# Minibinder mutations against a Zoogloeaceae TIR domain protein

The starting design was a 92-residue minibinder that rested two helices against a Toll/interleukin-1 receptor (TIR) domain-containing protein from Zoogloeaceae. All structures and outcomes described here are model predictions, with no experimental test behind them.

Target sequence: MKGIFVSYRRQDSQSAAGRLSDHLRDHLSGVPIFRDVETIEPGVDFVEAIERALASCGVLVAVIGPRWLTVSNDNGQRRLDDPDDYTRIEIATALKRDGVRVIPVLVEGAQMPGSDALPDDLASLARRNAMELTDRRWDYDVSQLVDTLRKVLDLAAPEPEPPPAPVVAARGGGSNGRSSGCWGWA

Starting design: MSEKDKEIIELFKKFYKQFKELLKQFIDLAKAFYEVYKELKKKGKEAFTKEELEFLDDTFTLIAYFENQLTEFYNYHIPKLRKIVFKGEEEQ

The two are predicted to dock like this:
Amino acid sequence: MKGIFVSYRRQDSQSAAGRLSDHLRDHLSGVPIFRDVETIEPGVDFVEAIERALASCGVLVAVIGPRWLTVSNDNGQRRLDDPDDYTRIEIATALKRDGVRVIPVLVEGAQMPGSDALPDDLASLARRNAMELTDRRWDYDVSQLVDTLRKVLDLAAPEPEPPPAPVVAARGGGSNGRSSGCWGWA
Amino acid sequence: MSEKDKEIIELFKKFYKQFKELLKQFIDLAKAFYEVYKELKKKGKEAFTKEELEFLDDTFTLIAYFENQLTEFYNYHIPKLRKIVFKGEEEQ
């Protein structure tokens, strides 16, 4: 089973990324939703940890809010211009890996950055088709993203829920919206 | 600060030390299994049934997912818990 890595910048889109991760967890049963790790315990090689996580994922969702491009350190330097920035490393690593689809997801009215605004190792992100999540239509917009994620991960569509009552002896039969031949329905 | 508060702080310090050691050991385990996983995959898909390949991939995914979740707990849950335990004391 391949997971989904949710990349976001905490100063930009922590609330939206959490909300999205919860929705994906609820609607993509059995798909691991990996969280962005912005800080790792000292003595742990975070690049290796990112590589292990992405080796388990089929998709990286890059959550881009209004400040994603401009978030800066205490010296006023853009964090995306630091080659050691965790968000930059996560996305750059995913863009280089065969088998990981990178999907930009625009939140809170954000626009897709131009390639000239991105460091060289992220420039190809600008050419990816983005999906927009709006607060007004959140459930619908995430459902469209879920449909895309199912297709990219080669998951079956959710099975219809079984009819009530007439299937009382179906310990081994029917489906209930799970992705595989479930416990009692085959 | 009360003696009960001092006792709670000492219990938290013990928990924190134990969690750091657990996290380090789990990361080492995840690294070790990733090496096993990579060497098995080098044999090629012909060396395994479809079911064996799926199980191997699922097992690696589960271990990597636990590492990711423990790391998030360390990075974001433990600091918030520390603030609750030290409640207005100087954070060291």

Binder helix 2 supplied most of the interface. Its F60, T61, A64 and Y65 covered a patch formed by target P32, F34, A55 and S56, while its E67 and E72 made salt bridges with target R52 and R35. Further along, binder T71, Y74 and Y76 met the target loop running from V37 to E41. From helix 1, I27 lay against target V44, and K31 and Y34 against target R52.

A script chose the mutations, all of them in the binder. Each mutant was built from and compared with the reference, the best design up to that point.

## 1. I27M and F86Y

Following I27M and F86Y, the complex was predicted to be far less stable. Binder I27 had rested on target V44, whereas F86 had no consistent partner. The mutant could not be placed reliably on the target, so its contacts were unknown and neither mutation could be singled out.

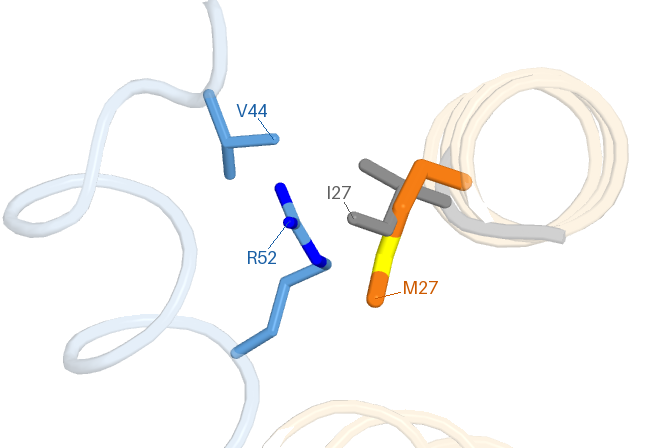
I27M laid onto the reference pose near target V44 and R52, with the old side chain in gray, the new one in orange and target residues in blue. Each close-up shows one of several predicted models, with close polar atoms joined by dashes; the text goes by what most predictions agree on, which may be fewer bonds.

## 2. L23K and T61I

The L23K/T61I mutant was a far worse predicted binder than the reference, with no dependable binding position. Binder T61 had hydrogen-bonded to the backbone of target M1 and touched target P32 and S56; isoleucine has no hydroxyl for such a bond. L23 had made no lasting target contact, though a charge there may have disturbed the binder's own packing.

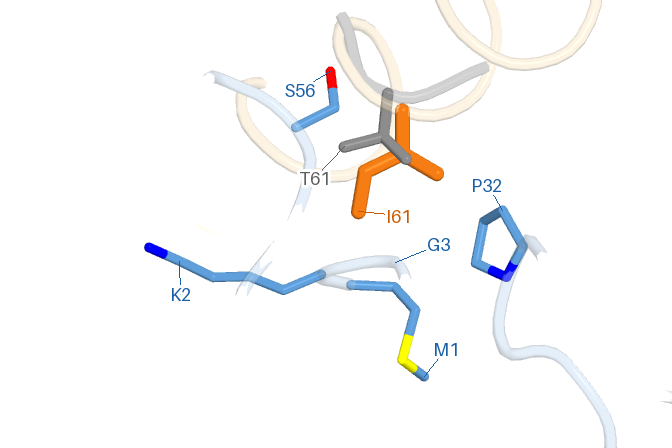
T61I overlaid on the reference pose beside target M1, P32 and S56.

## 3. T61F, E72K and N75D

For T61F, E72K and N75D together, the prediction was a large setback, and the pose became uncertain. Binder position 61 traded its hydroxyl for a bulky ring, and E72K put a positive charge where a salt bridge to target R35 had been. Binder N75 had only brushed the target loop, but aspartate brought a negative charge near target E41. Any of these could have contributed.

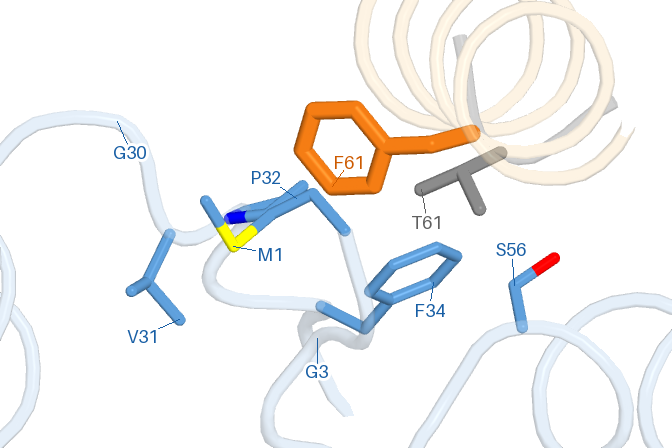
T61F overlaid on the reference pose near target M1, P32, F34 and S56.

## 4. I27M

With I27M alone, the modelled complex was far less stable and had no well-defined pose. In this setting, replacing the branched isoleucine on target V44 with a longer, more flexible chain was enough to do the damage, so mutant 1 could have failed without F86Y. Both side chains are hydrophobic, and the contacts did not explain so large a loss.

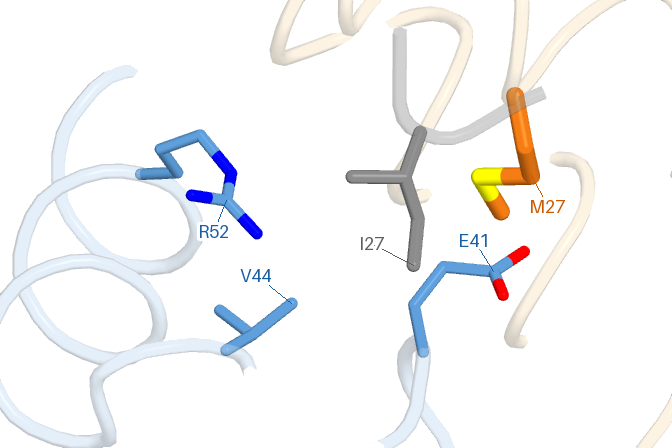
I27M with target E41, V44 and R52.

## 5. A30M, E67S and E72L

The A30M/E67S/E72L mutant was expected to bind far worse than the reference. It gave up both acidic side chains that had paired with target R52 and R35, and added bulk at binder A30, which had just grazed target R52. No reliable pose emerged. Losing the salt bridges was a plausible cause, though it could not be separated from the added bulk.

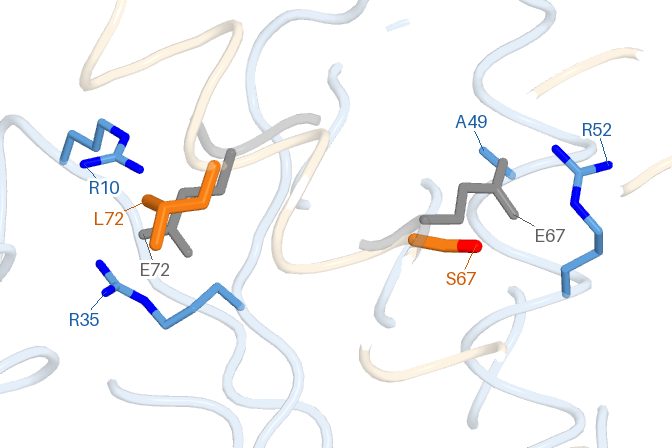
E72L and E67S overlaid on the reference pose with target R10, R35, A49 and R52.

## 6. Y65N, E72A and Y76F

Combining Y65N, E72A and Y76F brought a large predicted setback and left the binder's placement unresolved. Y65N removed the ring that had covered target P32 and F34, and E72A removed the partner of target R35. Y76F kept a ring that might lie against target R10 but dropped the hydroxyl, the likely donor to the backbone of target E38. Their separate costs were unknown.

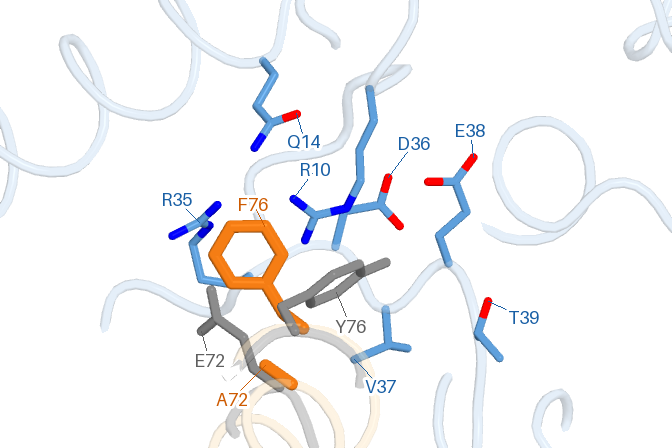
Y76F and E72A overlaid on the reference pose near target R10, R35 and E38.

## 7. Y74W

After Y74W, the complex was predicted to be about as stable as before. The binder's tyrosine had both hydrogen-bonded to and lain against target E41, and tryptophan kept only the packing. This suggested that the hydrogen bond was dispensable, or that the larger ring made up for it. The mutation was not adopted from this mutant.

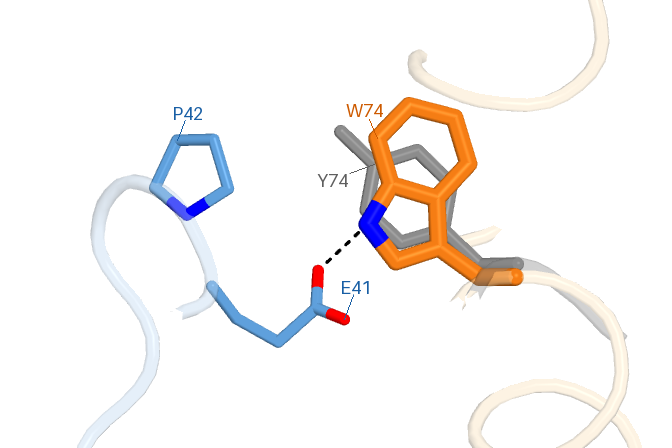
Y74W beside target E41 and P42.

## 8. K50E

The K50E mutant was about as good a predicted binder as the reference. Neither lysine nor glutamate at this helix 2 position made a persistent target contact, which probably explained why reversing the charge mattered so little. The starting design remained the reference.

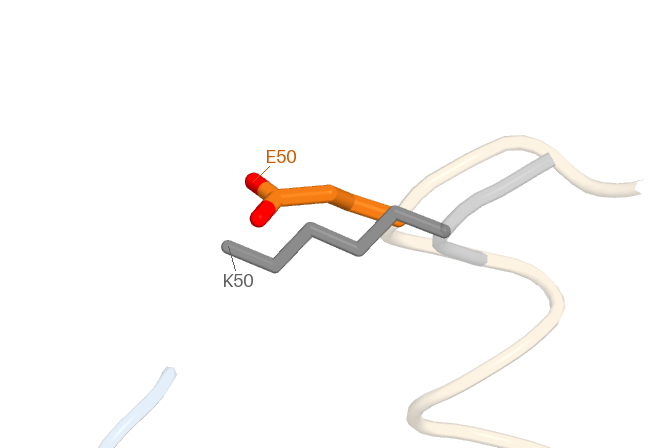
K50E, with no target residue close enough to be drawn.

## 9. A64N

The computed verdict on A64N was a large setback. Binder A64 had sat against the ring of target F34, and with asparagine there the binder found no trustworthy pose. A methyl group suits a close, nonpolar contact; the larger, polar amide probably could neither fit nor satisfy its hydrogen bonds.

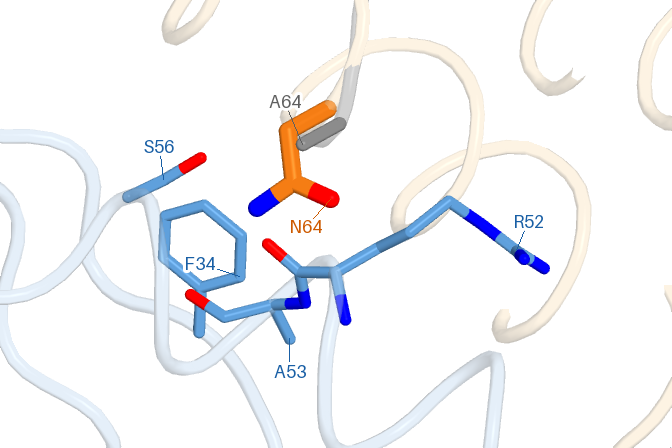
A64N overlaid on the reference pose among target F34, R52, A53 and S56.

## 10. A64R and N75D

Following A64R and N75D, predicted stability fell sharply and the pose was again undetermined. Arginine put a long, charged chain where alanine had met target F34, close to the positive target R52. This fitted the idea that binder position 64 had little room, although N75D, at the edge of the target loop, may have shared the blame.

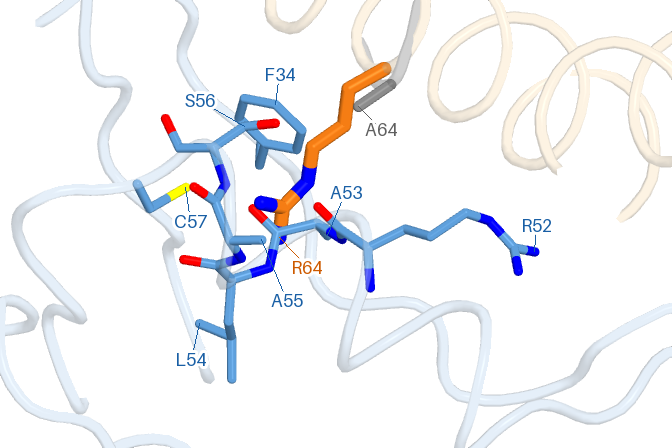
A64R overlaid on the reference pose near target F34, R52 and S56.

## 11. L29P, T71I and Y74W

The L29P/T71I/Y74W mutant was a better predicted binder and became the reference. Binder T71 had touched only target V37, whereas isoleucine also reached target F46, a natural partner for a nonpolar side chain. W74 again packed against target E41 without the hydrogen bond. The pose shifted, bringing binder L23 and I27 onto target F46 and binder A30 onto target R52.

Binder position 29 stayed clear of the target, but proline tends to bend a helix and may have helped reposition helix 1. Better burial of target F46 was a reasonable explanation for the gain, though no single mutation could be credited. All three were carried forward.

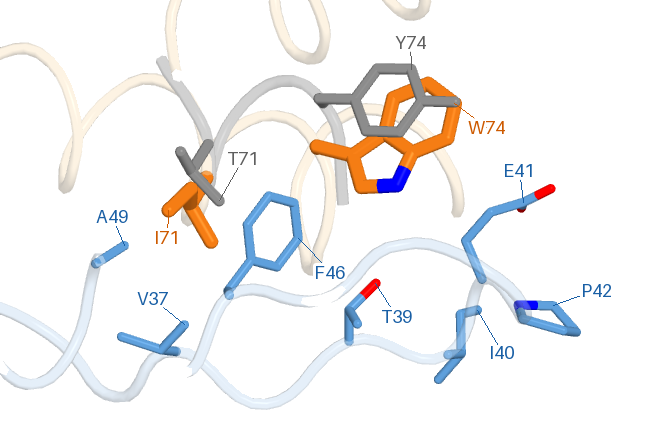
T71I and Y74W with target V37, E41 and F46.

## 12. F60W, E67I and Y76E

Taken together, F60W, E67I and Y76E were a major predicted setback, with no credible pose. F60W enlarged the ring lying on target R52, A55 and S56. E67I removed the salt bridge to target R52 from a side chain that also touched target A49. Y76E replaced a tyrosine that, in this reference, hydrogen-bonded to target Y8 and D36 and packed against target Y8, R10 and Q14. Crowding and lost polar contacts were both possible causes.

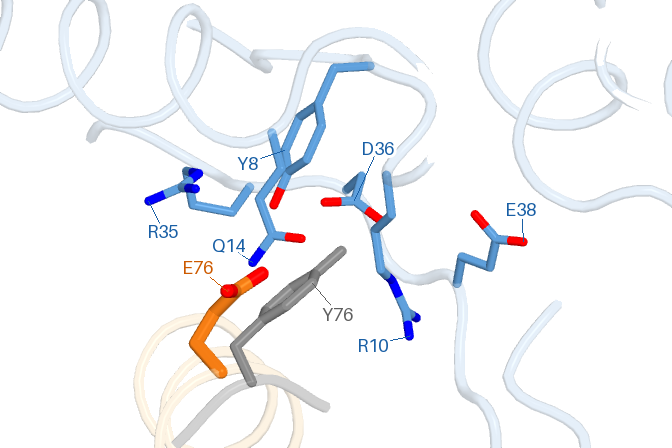
Y76E overlaid on the reference pose near target Y8, R10, Q14 and D36.

## 13. L62E

With L62E, the complex was predicted to be more stable, and this mutant became the reference. Binder position 62 had no regular target contact before or after, so the effect appeared indirect. Binder K20 gave up a salt bridge to target E41 and settled against target G43, while binder L23 gained target V44 and binder Y34 gained target E51. Helix 1 may have seated better, but the contacts did not reveal why glutamate would cause that.

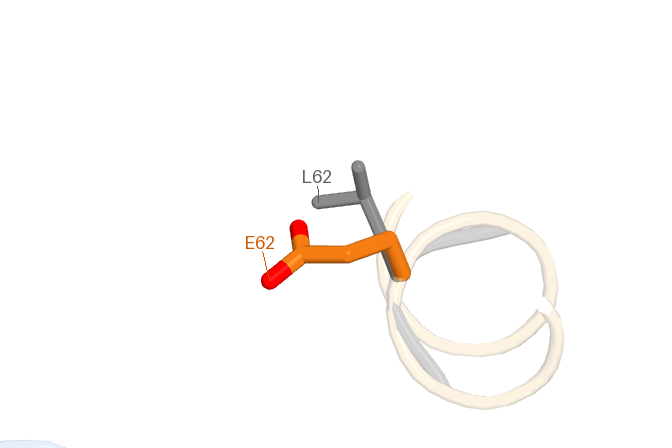
L62E, with no target residue near enough to be shown.

## 14. E67I and I71L

The E67I/I71L mutant was modelled as a far worse binder than the reference and could not be positioned with confidence. E67I again removed the salt bridge to target R52. I71L kept the hydrophobic character but changed the branching of the side chain resting on target V37 and F46. Every mutant lacking binder E67 had fared badly, which pointed to the salt bridge, although each carried other mutations too.

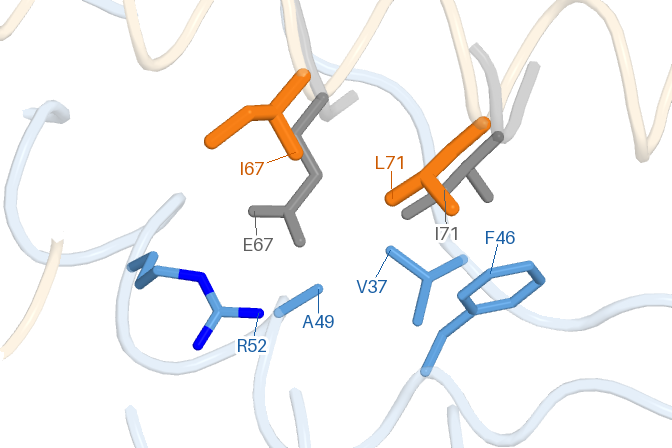
I71L and E67I overlaid on the reference pose with target V37, F46, A49 and R52.

## 15. F60Y

F60Y amounted to a large predicted setback. Tyrosine lay against target R52 and A55 just as phenylalanine had, but the pose shifted. Binder K20 lost target G43, and binder L23 lost target V44 and F46. Accommodating the extra hydroxyl may have tilted helix 1 away from that loop. The earlier mutant containing F60W was also consistent with limited room here.

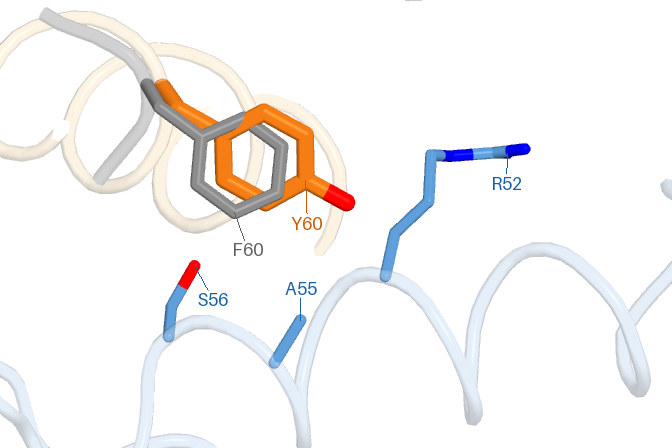
F60Y beside target R52, A55 and S56.

## 16. I27M and K50E

Following I27M and K50E, the modelled complex was more stable, and both mutations entered the reference. Binder I27 had been touching only target F46, whereas methionine spanned target V44 and F46. E50 stayed away from the target. Elsewhere, binder K20 gained target V44 and binder I78 gained target E41, while binder E72 lost a salt bridge to target R25.

On the starting design, I27M had been very damaging and K50E neutral. The pose had since shifted, perhaps creating a space that suited methionine's longer reach. Neither mutation was tried alone in this background, so the credit remained shared.

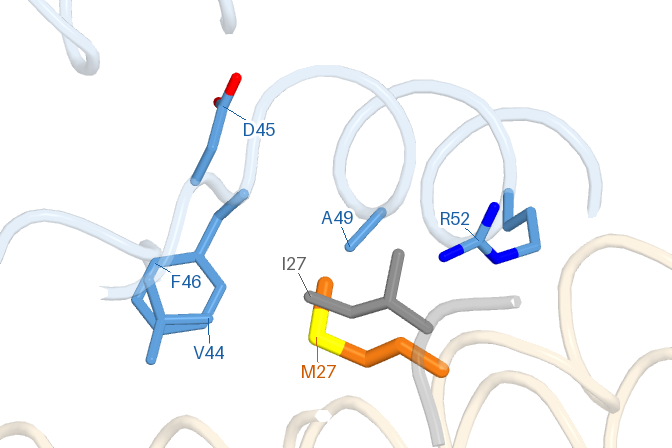
I27M with target V44, F46 and R52.

## 17. K31A and Y76R

The K31A/Y76R mutant was a worse predicted binder than the reference and was not kept. Binder K31 had packed against target E48 and formed a salt bridge with it, whereas alanine hardly reached target E48 or R52. Binder Y76 had only skimmed target R10 and Q14, and arginine made no lasting contact, perhaps being repelled by target R10.

The pose shifted: binder A64 gained target R52, but binder K20 lost target G43, and binder L23 and W74 lost target V44. The missing salt bridge may have loosened helix 1, though its effect was not isolated.

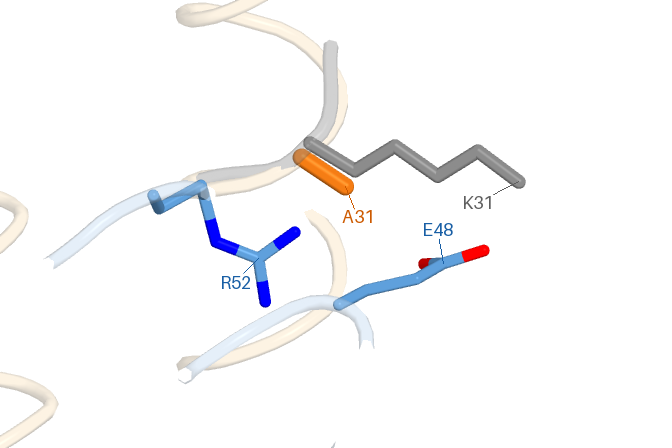
K31A near target E48 and R52.

## The final design

The best design was mutant 16, carrying I27M, L29P, K50E, L62E, T71I and Y74W. It was predicted to bind far better than the starting design, and its interface was modelled with confidence.

Final design: MSEKDKEIIELFKKFYKQFKELLKQFMDPAKAFYEVYKELKKKGKEAFTEEELEFLDDTFTEIAYFENQLIEFWNYHIPKLRKIVFKGEEEQ

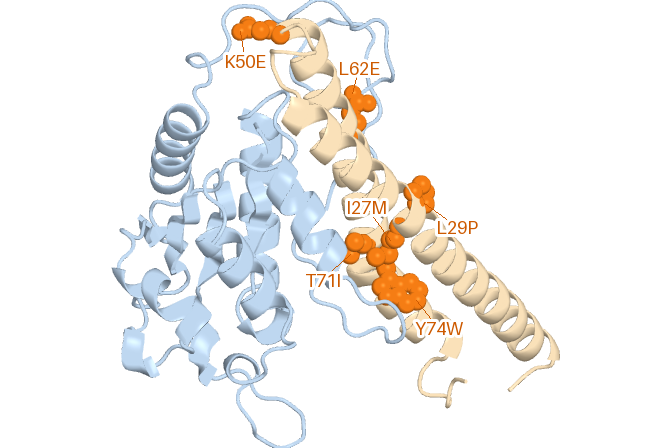
The whole final complex, with the target in pale blue, the binder in pale orange and side chains that differ from the start as orange spheres.

## What this target wants from a binder

The predictions favored hydrophobic cover for target V37, V44 and F46, supplied by binder L23, M27, I71 and W74. Each improvement added contacts to target V44 or F46, and both setbacks with an interpretable pose lost some. Methionine at binder position 27 was favored only in the later background, and mutations away from the interface also mattered, as L62E showed.

Around target F34, R52 and A55, the predictions favored a close fit: a small alanine at binder position 64 and phenylalanine at 60. A64N and F60Y were each very costly alone, so extra bulk or polarity there is best avoided. Binder T61 and Y65 completed this patch, against target S56 and target P32 and F34 respectively.

The favored designs also kept complementary charges, with binder E67 facing target R52, binder E72 facing target R35 and binder K31 facing target E48. Binder N68 and N75 added hydrogen bonds to the target backbone, and binder R82 paired with target E41. Mutants that removed E67, E72 or K31, or made N75 acidic, all fared worse. They always carried other mutations as well, so the case for keeping these residues was suggestive, and weaker than that for A64 and F60.